The target is a bacterial YwqK family antitoxin.

Target sequence: MKKVLILIVALSMISCGNNSKEIDLSLLENRSGTFYEKGMDKPFTGKVTAQYPDGQKMLESYWKDGKQEGKQIQYYKDGKPKIEGIFKDGKANGLIKVYDEFGKIIVQEEWRDGVKVKK

Starting antibody Fv, numbered sequentially along each chain: VH: EVQLLESGGGLVQPGGSLRLSCAASGFTFSSPDMSWVRQAPGKGLEWVSSIDFIFGSTYYADSVKGRFTISRDNSKNTLYLQMNSLRAEDTAVYYCARTYFFMGVDFYFIDVWGQGTTVTVSS VL: QAVLTQPASLSASPGASASLTCTLRSGLSVGGYSIYWYQQKPGSPPQYLLRYFDDSNKQQGSGVPSRFSGSKDASANAGILLISGLQSEDEADYYCMISQNNRGVFGGGTKLTVL

The predicted pose of the binder on its target:
């Protein structure tokens, strides 16, 4: 069972530009590629979080109109990043980094508008 | 040390069912995405199924859709593959794999493979 | 048409170099893909060797000797696995992989024989 984590929403709203709701991952529902809060008819805008069973942060993600918007971070149980990326309108738009459990970067790729950047 | 140990393989007749298990140790099982990859005798590697850590979404190769079901039990550190309506073409070594993928980005990477468990489908 | 094509076999002498190719089908450009390489010895599972996207975006697998390296040949639309200073333990099957739609797509594999 996952617990809804209520974080400091004011910082999220300033960073994302709008007042936003924070929900637990278990309440996020995919309807044909657009994400909604369960029981709601409007595409979700806000922050989605999840915790490990002992309350340690597992996921932090940001959404606008049912699409990923802004930072998404998954964490190992010790609080180190596991995988992180930046999204705009549901598409990767920035660096994607994957770390091993010791903090070593094992993948780092730059993306623009959903496509890997060539060199 | 990260380890993945598959079990549940065996000999089964066409149309039969098997449930594969993959016991994980040496890492936090609830964190990673997981996959099954198979290898028919004398053949190459074929991705079979994946389960997304974040959204719990499941993905299947066209050859197994509707017959196979991937699942995980984080309390037991175990990945499962329920295989129904088995066919001779499903004969293979089945590997459990620790994988990384990121929904919304075309990204897939396997860093750890299990030892494999053999499934033989013959009449 | 297969997404990734690898030659079925390759032979090379101890101490020499082997260059294993992984060619993407027409319609795909190798420059847009990370190419993952896996080694599989007889009776064993595959093991991750390395990933190559470009010289600033690559990664060696844990414990993989530096004589294994990746590159690309854009004119051939191919990823390359180079193994220098070949040793008898390098005799194995080698698979390339790319990501398509968040799933692994493998080449058919190359059996490397060290003679």
């Amino acid at each position: 069972m996952k617990k809804v984590l209520i974080l400091i929403v004011a910082l999220s709203m300033i960073s994302c530009g709008n007042n936003s709701k924070e929900i637990d991952l278990s309440l996020l529902e995919n309807r044909s590629g657009t994400f909604y809060e369960k029981g709601m008819d409007k595409p979700f805008t806000g922050k989605v979080t999840a915790q490990y069973p002992d309350g340690q942060k597992m996921l932090e993600s940001y959404w606008k109109d049912g699409k990923q918007e802004g930072k998404q971070i998954q964490y190992y149980k010790d609080g180190k990043p596991k995988i992180e990326g930046i999204f705009k309108d549901g598409k990767a738009n920035g660096l994607i980094k994957v770390y091993d459990e010791f903090g070593k970067i094992i993948v780092q790729e730059e993306w623009r508008d959903g496509v890997k950047v060539k060199k | 040390e990260v380890q993945l140990l598959e079990s549940g393989g065996g000999l089964v007749q066409p149309g039969g069912s098997l449930r594969l298990s993959c016991a994980a140790s040496g890492f936090t099982f609830s964190s990673p995405d997981m996959s099954w990859v198979r290898q028919a005798p004398g053949k190459g590697l074929e991705w079979v199924s994946s389960i997304d850590f974040i959204f719990g979404s499941t993905y299947y190769a066209d050859s197994v859709k509707g017959r196979f079901t991937i699942s995980r039990d984080n309390s037991k550190n175990t990945l499962y593959l329920q295989m129904n309506s088995l066919r001779a073409e499903d004969t293979a070594v089945y590997y459990c794999a620790r994988t990384y993928f990121f929904m919304g980005v075309d990204f897939y990477f396997i860093d750890v493979w299990g030892q494999g468990t053999t499934v033989t489908v013959s009449s | 048409q297969a997404v990734l094509t690898q030659p079925a076999s390759l032979s090379a002498s101890p101490g020499a170099s082997a260059s294993l190719t992984c060619t993407l089908r027409s319609g795909l450009s190798v420059g847009g893909y990370s190419i993952y390489w896996y080694q599989q010895k007889p009776g064993s599972p595959p093991q991750y060797l390395l990933r190559y996207f470009d010289d600033s975006n690559k990664q060696q697998g844990s414990g993989v000797p530096s004589r294994f390296s990746g590159s690309k040949d854009a004119s051939a639309n191919a990823g390359i696995l180079l193994i220098s200073g070949l040793q008898s333990e390098d005799e194995a099957d080698y698979y390339c992989m790319i990501s398509q739609n968040n799933r692994g797509v493998f080449g058919g594999g190359t059996k490397l024989t060290v003679l």

All the structures here are computed rather than measured, so every effect on binding is a prediction.

## Variant 1: light-chain Asp54

We begin by changing light-chain aspartate 54 to serine. The aspartate sits in CDR-L2, where it only grazes the target's Lys119.

The variant ranks about the same, so we keep the starting design. Serine is just as marginal against Lys119, which suggests that the negative charge contributes little in this pose.

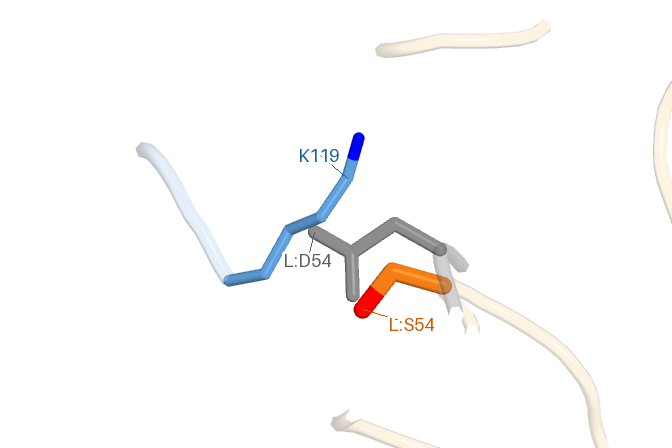
Light-chain aspartate 54 to serine beside target Lys119, with the old side chain in gray, the new one in orange and the target in blue. These views use one predicted model apiece and draw its polar contacts as dashes; the text counts only contacts that most of the models share.

## Variant 2: heavy-chain Phe107

Now take heavy-chain phenylalanine 107 to proline. This CDR-H3 ring rests on Val98 and Val107, both in strands of the target.

The change is predicted to impair binding severely, and we leave it behind. The modeled complex is too uncertain to show new contacts. Plausibly, proline uncovers the hydrophobic valines while also restricting the shape of the loop.

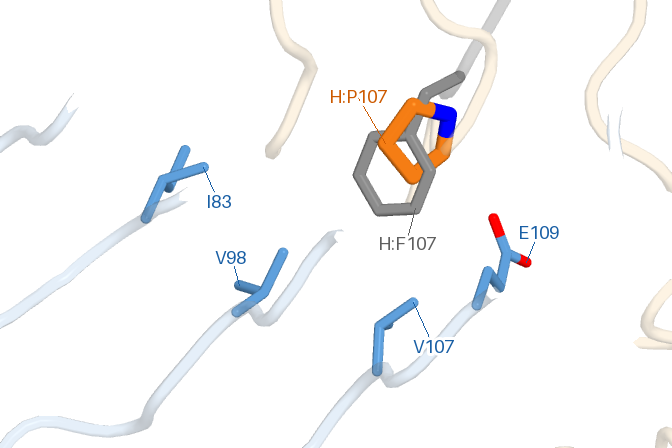
Heavy-chain phenylalanine 107 to proline, with target Ile83, Val98, Val107 and Glu109.

## Variant 3: heavy-chain Phe102

In the same loop, we change heavy-chain phenylalanine 102 to leucine. The ring lies across a broad target patch: Gln72, Ile83, Glu84, Gly85, Phe87 and Ile96.

Predicted binding hardly moves, and phenylalanine stays. Leucine packs against Ile83 alone, so perhaps a hydrophobic group at that spot supplies most of what this position offers.

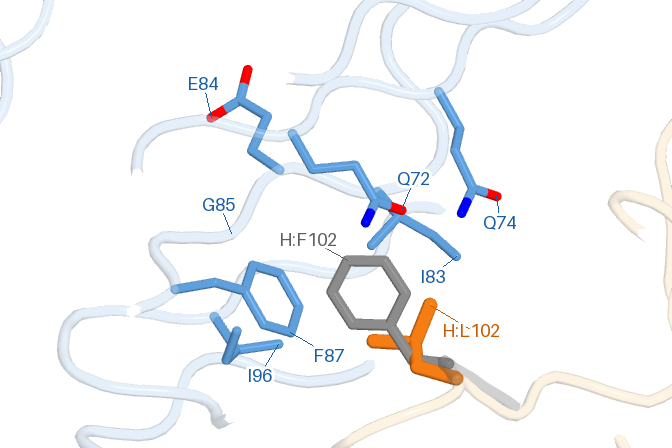
Heavy-chain phenylalanine 102 to leucine, with target Gln72, Ile83, Phe87, Ile96 and their neighbors.

## Variant 4: heavy-chain Phe53

Over in CDR-H2, the change is heavy-chain phenylalanine 53 to tyrosine. The original ring touches the target's Met58 and Gln74.

This variant ranks roughly level with the best design so far and is not kept. Tyrosine holds on to Met58 but loses Gln74. The added hydroxyl seems to be tolerated without finding a useful partner.

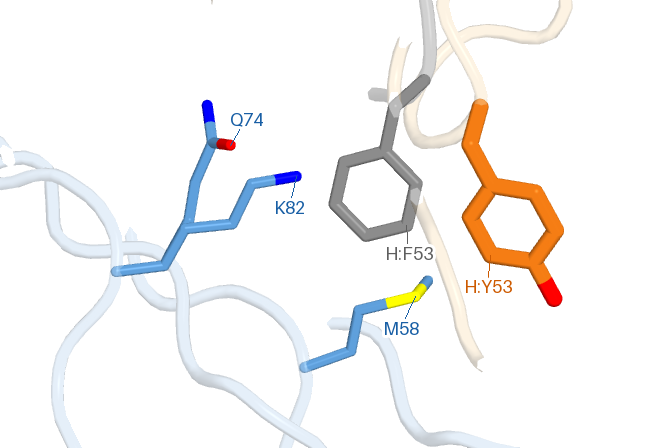
Heavy-chain phenylalanine 53 to tyrosine, near target Met58, Gln74 and Lys82.

## Variant 5: heavy-chain Phe102

Let's return to the ring covering the target patch around Ile83 and Phe87, and change heavy-chain phenylalanine 102 to methionine.

We get a comparable predicted binder, so the starting design stands. Methionine reaches target Gln72, Ile83, Glu84 and Phe87. Taken with leucine, this suggests that the position does not need an aromatic ring. All three hydrophobic side chains share the Ile83 contact.

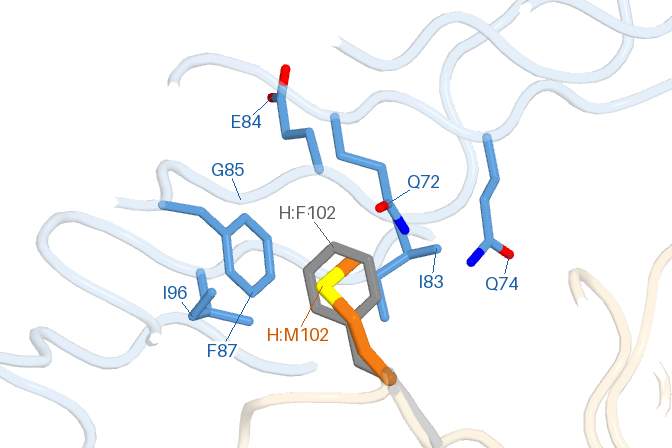
Heavy-chain phenylalanine 102 to methionine, among target residues including Gln72, Ile83, Glu84 and Phe87.

## Variant 6: heavy-chain Phe55

Next comes heavy-chain phenylalanine 55 to arginine, in CDR-H2. The phenylalanine sits against a hydrophobic group of target residues, Leu25, Leu28 and Phe35.

The variant ranks far better and becomes the best design so far. Arginine itself touches only Leu25, but look at the rest of the heavy chain. Ser31 gains a hydrogen bond to the backbone of target Lys77, Asp33 forms a salt bridge with target Lys82, and Phe53 now leans on that same lysine. The benefit may therefore be indirect, with the antibody settling into a more favorable pose once the ring is gone.

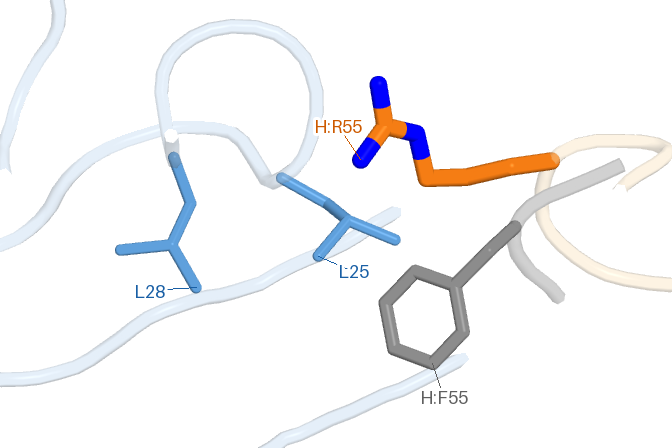
Heavy-chain phenylalanine 55 to arginine near target Leu25 and Leu28, with the old binder overlaid on the new pose.

## Variant 7: heavy-chain Phe109

Carrying that arginine forward, we change heavy-chain phenylalanine 109 to leucine. This CDR-H3 residue contacts the target's Ile106.

The result is a much poorer predicted binder, and we drop it. Leucine scarcely reaches Ile106, so it may be too small to fill the space or support the loop. Notice that the same substitution was tolerated at heavy-chain position 102.

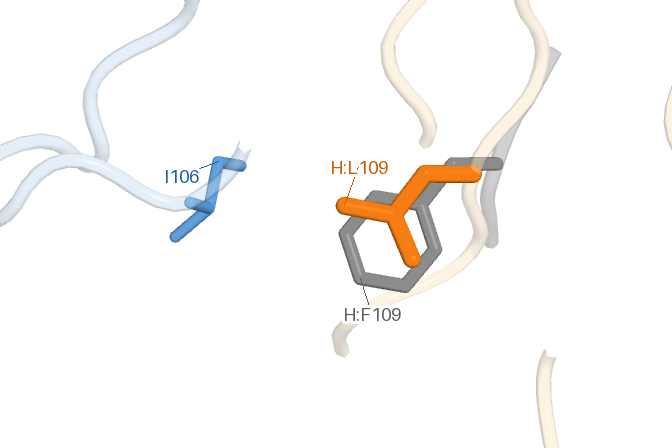
Heavy-chain phenylalanine 109 to leucine, beside target Ile106.

## Variant 8: light-chain Gly32

In CDR-L1, we change light-chain glycine 32 to aspartate. The glycine makes only glancing contact with Lys116, in the target's lysine-rich tail.

This is predicted to improve binding, and we carry it forward. Aspartate forms a salt bridge with target Lys118, and that charge pairing is the likely reason. Hydrogen bonds also appear elsewhere: light-chain Ser34 to target Lys116, light-chain Asn57 to target Glu109, and heavy-chain Arg55 to the backbone of target Leu25.

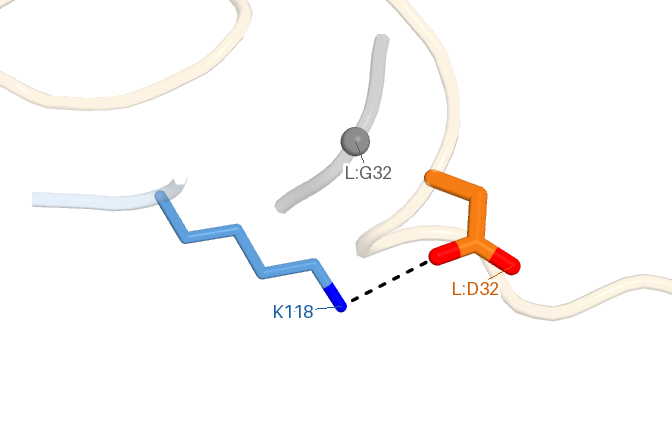
Light-chain glycine 32 to aspartate, with target Lys118.

## Variant 9: heavy-chain Val105

What about heavy-chain valine 105 to tryptophan? From CDR-H3, the valine nestles against the target's Phe87, Ile96 and Trp111.

It ranks worse, so valine stays. Tryptophan keeps those partners and adds target Ile83 and Val98, but heavy-chain Phe102 loses touch with target Gln72, Glu84 and Gly85. Leucine at 102 gave up those contacts without a penalty, so their loss may be a symptom of crowding in the loop more than the cause.

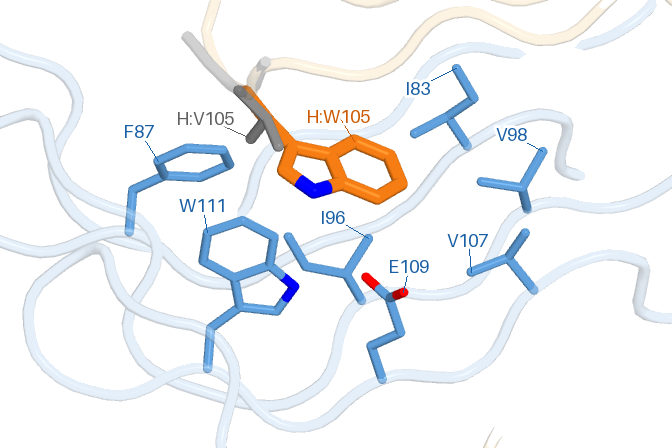
Heavy-chain valine 105 to tryptophan, with target residues including Ile83, Phe87, Ile96, Val98 and Trp111.

## Variant 10: light-chain Gly31

Back in CDR-L1, we change light-chain glycine 31 to aspartate. This glycine just brushes the target's Lys118.

Predicted binding is essentially unchanged, and we retain glycine. The aspartate lies against Lys118 without forming a salt bridge. Light-chain Asp32 already pairs with that lysine in the best design so far, so another acid may have little to add.

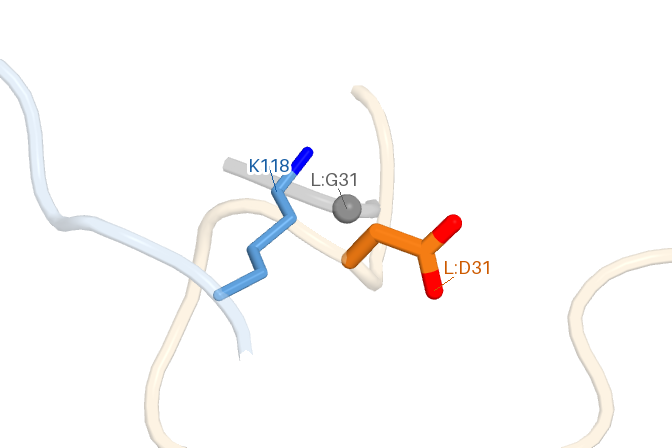
Light-chain glycine 31 to aspartate, beside target Lys118.

## Variant 11: heavy-chain Ser31

Now consider heavy-chain serine 31 to threonine, in CDR-H1. The serine hydrogen-bonds to the target's Tyr52 and to the backbone of Lys77. It also touches target Tyr76, while its own backbone bonds to target Lys82.

Threonine is predicted to impair binding and is set aside. It touches both tyrosines and keeps the bond to Lys82, but the side-chain hydrogen bonds disappear. Its extra methyl group probably keeps the hydroxyl from lining up with those partners.

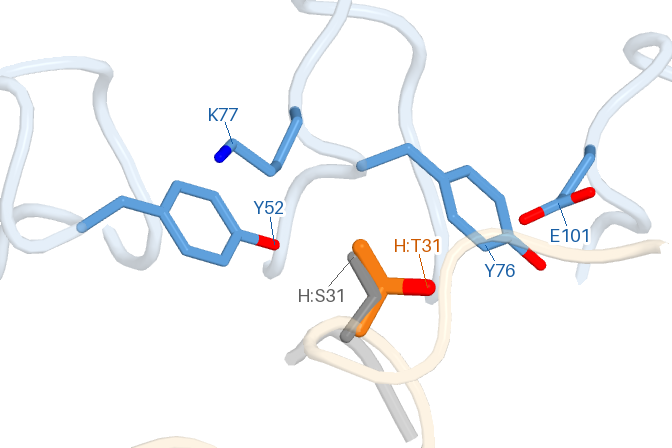
Heavy-chain serine 31 to threonine, with target Tyr52, Tyr76, Lys77 and Glu101.

## Variant 12: heavy-chain Ser31

Staying here, we change heavy-chain serine 31 to phenylalanine, again starting from hydrogen bonds to target Tyr52, Lys77 and Lys82.

This one ranks far worse, and serine remains. The ring meets target Tyr52 and Pro53, but all those hydrogen bonds are gone, and heavy-chain Thr28 comes away from target Lys77. Both substitutions point toward a tight, polar site with little room for bulk.

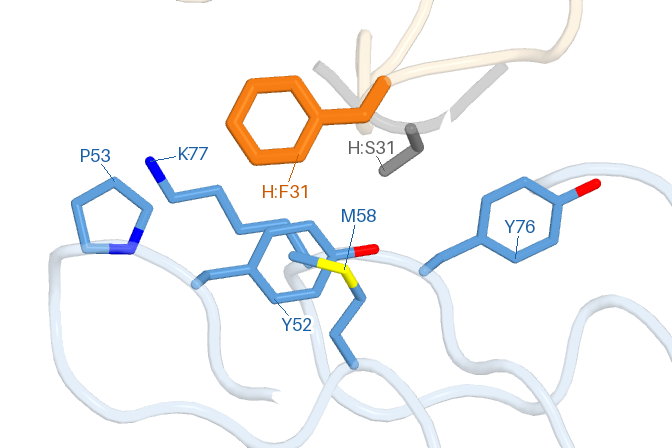
Heavy-chain serine 31 to phenylalanine, with target Tyr52, Pro53, Met58, Tyr76 and Lys77.

## Variant 13: heavy-chain Phe53

We turn to heavy-chain phenylalanine 53 to tryptophan. In the best design so far, this ring fits among the target's Tyr52, Met58, Gln74 and Lys82.

Tryptophan makes a far poorer predicted binder, and we discard it. It retains only Met58, and heavy-chain Ser31 loses its hydrogen bonds to target Tyr52, Lys77 and Lys82. Tyrosine was tolerated in the starting design, so the likely trouble is the larger double ring disturbing that neighboring network.

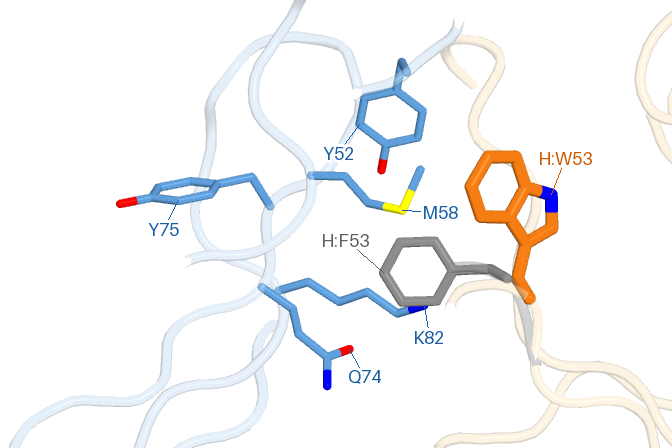
Heavy-chain phenylalanine 53 to tryptophan, with target Tyr52, Met58, Gln74, Tyr75 and Lys82.

## Variant 14: heavy-chain Pro32

In CDR-H1, we change heavy-chain proline 32 to phenylalanine. The proline has only a faint contact with the target's Lys82.

The variant ranks better, and we keep it. The ring packs against target Tyr76, Lys82 and Glu101. Salt bridges are lost between heavy-chain Asp33 and target Lys82, and between light-chain Arg51 and target Glu109, as is the hydrogen bond from heavy-chain Arg55 to target Leu25. Filling this underused space apparently outweighs those losses.

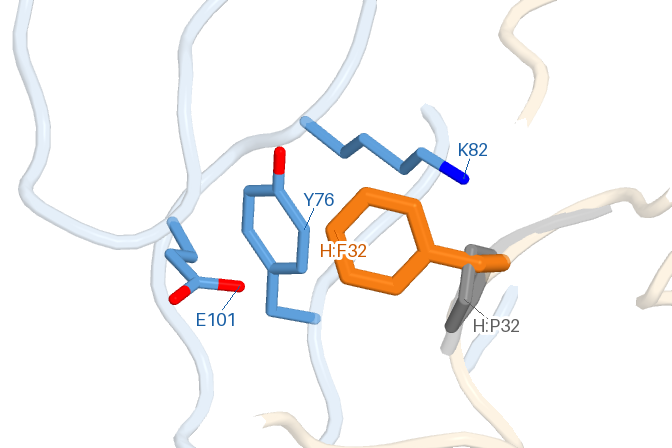
Heavy-chain proline 32 to phenylalanine, with target Tyr76, Lys82 and Glu101.

## What the predictions favor

The best design overall is variant 14, a far better predicted binder than the start, with a confidently modeled interface. It combines heavy-chain phenylalanine 55 to arginine, light-chain glycine 32 to aspartate and heavy-chain proline 32 to phenylalanine.

Its sequence: VH: EVQLLESGGGLVQPGGSLRLSCAASGFTFSSFDMSWVRQAPGKGLEWVSSIDFIRGSTYYADSVKGRFTISRDNSKNTLYLQMNSLRAEDTAVYYCARTYFFMGVDFYFIDVWGQGTTVTVSS VL: QAVLTQPASLSASPGASASLTCTLRSGLSVGDYSIYWYQQKPGSPPQYLLRYFDDSNKQQGSGVPSRFSGSKDASANAGILLISGLQSEDEADYYCMISQNNRGVFGGGTKLTVL

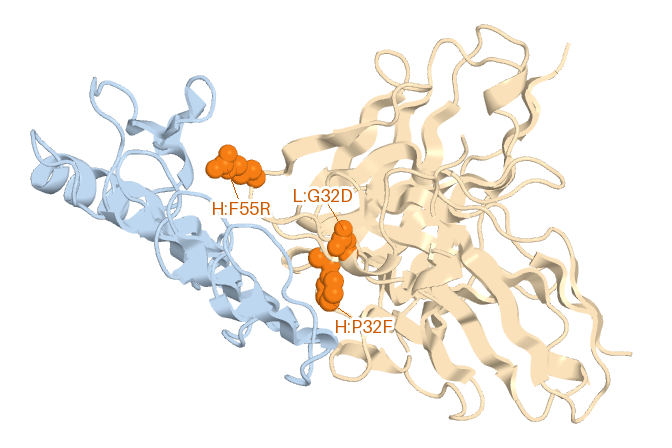
The final complex, with the target in pale blue, the binder in pale orange and the side chains that differ from the start as orange spheres.

So what does this target want? On its hydrophobic strands, the predictions favor heavy-chain Phe107 over target Val98 and Val107, and a compact heavy-chain Val105 against target Phe87, Ile96 and Trp111. Heavy-chain position 102 accepts phenylalanine, leucine or methionine. Heavy-chain 109 prefers phenylalanine to leucine, although it is not among the final model's main contacts. Heavy-chain Tyr100 adds packing and Arg98 pairs with target Glu101, but neither was varied.

Around target Tyr52, Tyr76 and Lys82, the favored heavy-chain arrangement is a small hydrogen-bonding serine at 31, phenylalanine at 32 and a single aromatic ring at 53. Arginine is preferred to phenylalanine at heavy-chain 55, beside target Leu25. At the target's basic tail, light-chain Asp32 supplies a matching charge, and a second acid next door adds little.

The predictions argue against proline at heavy-chain 107, leucine at 109, and extra bulk at heavy-chain 31, 53 or 105, where the existing side chains already appear to fit closely.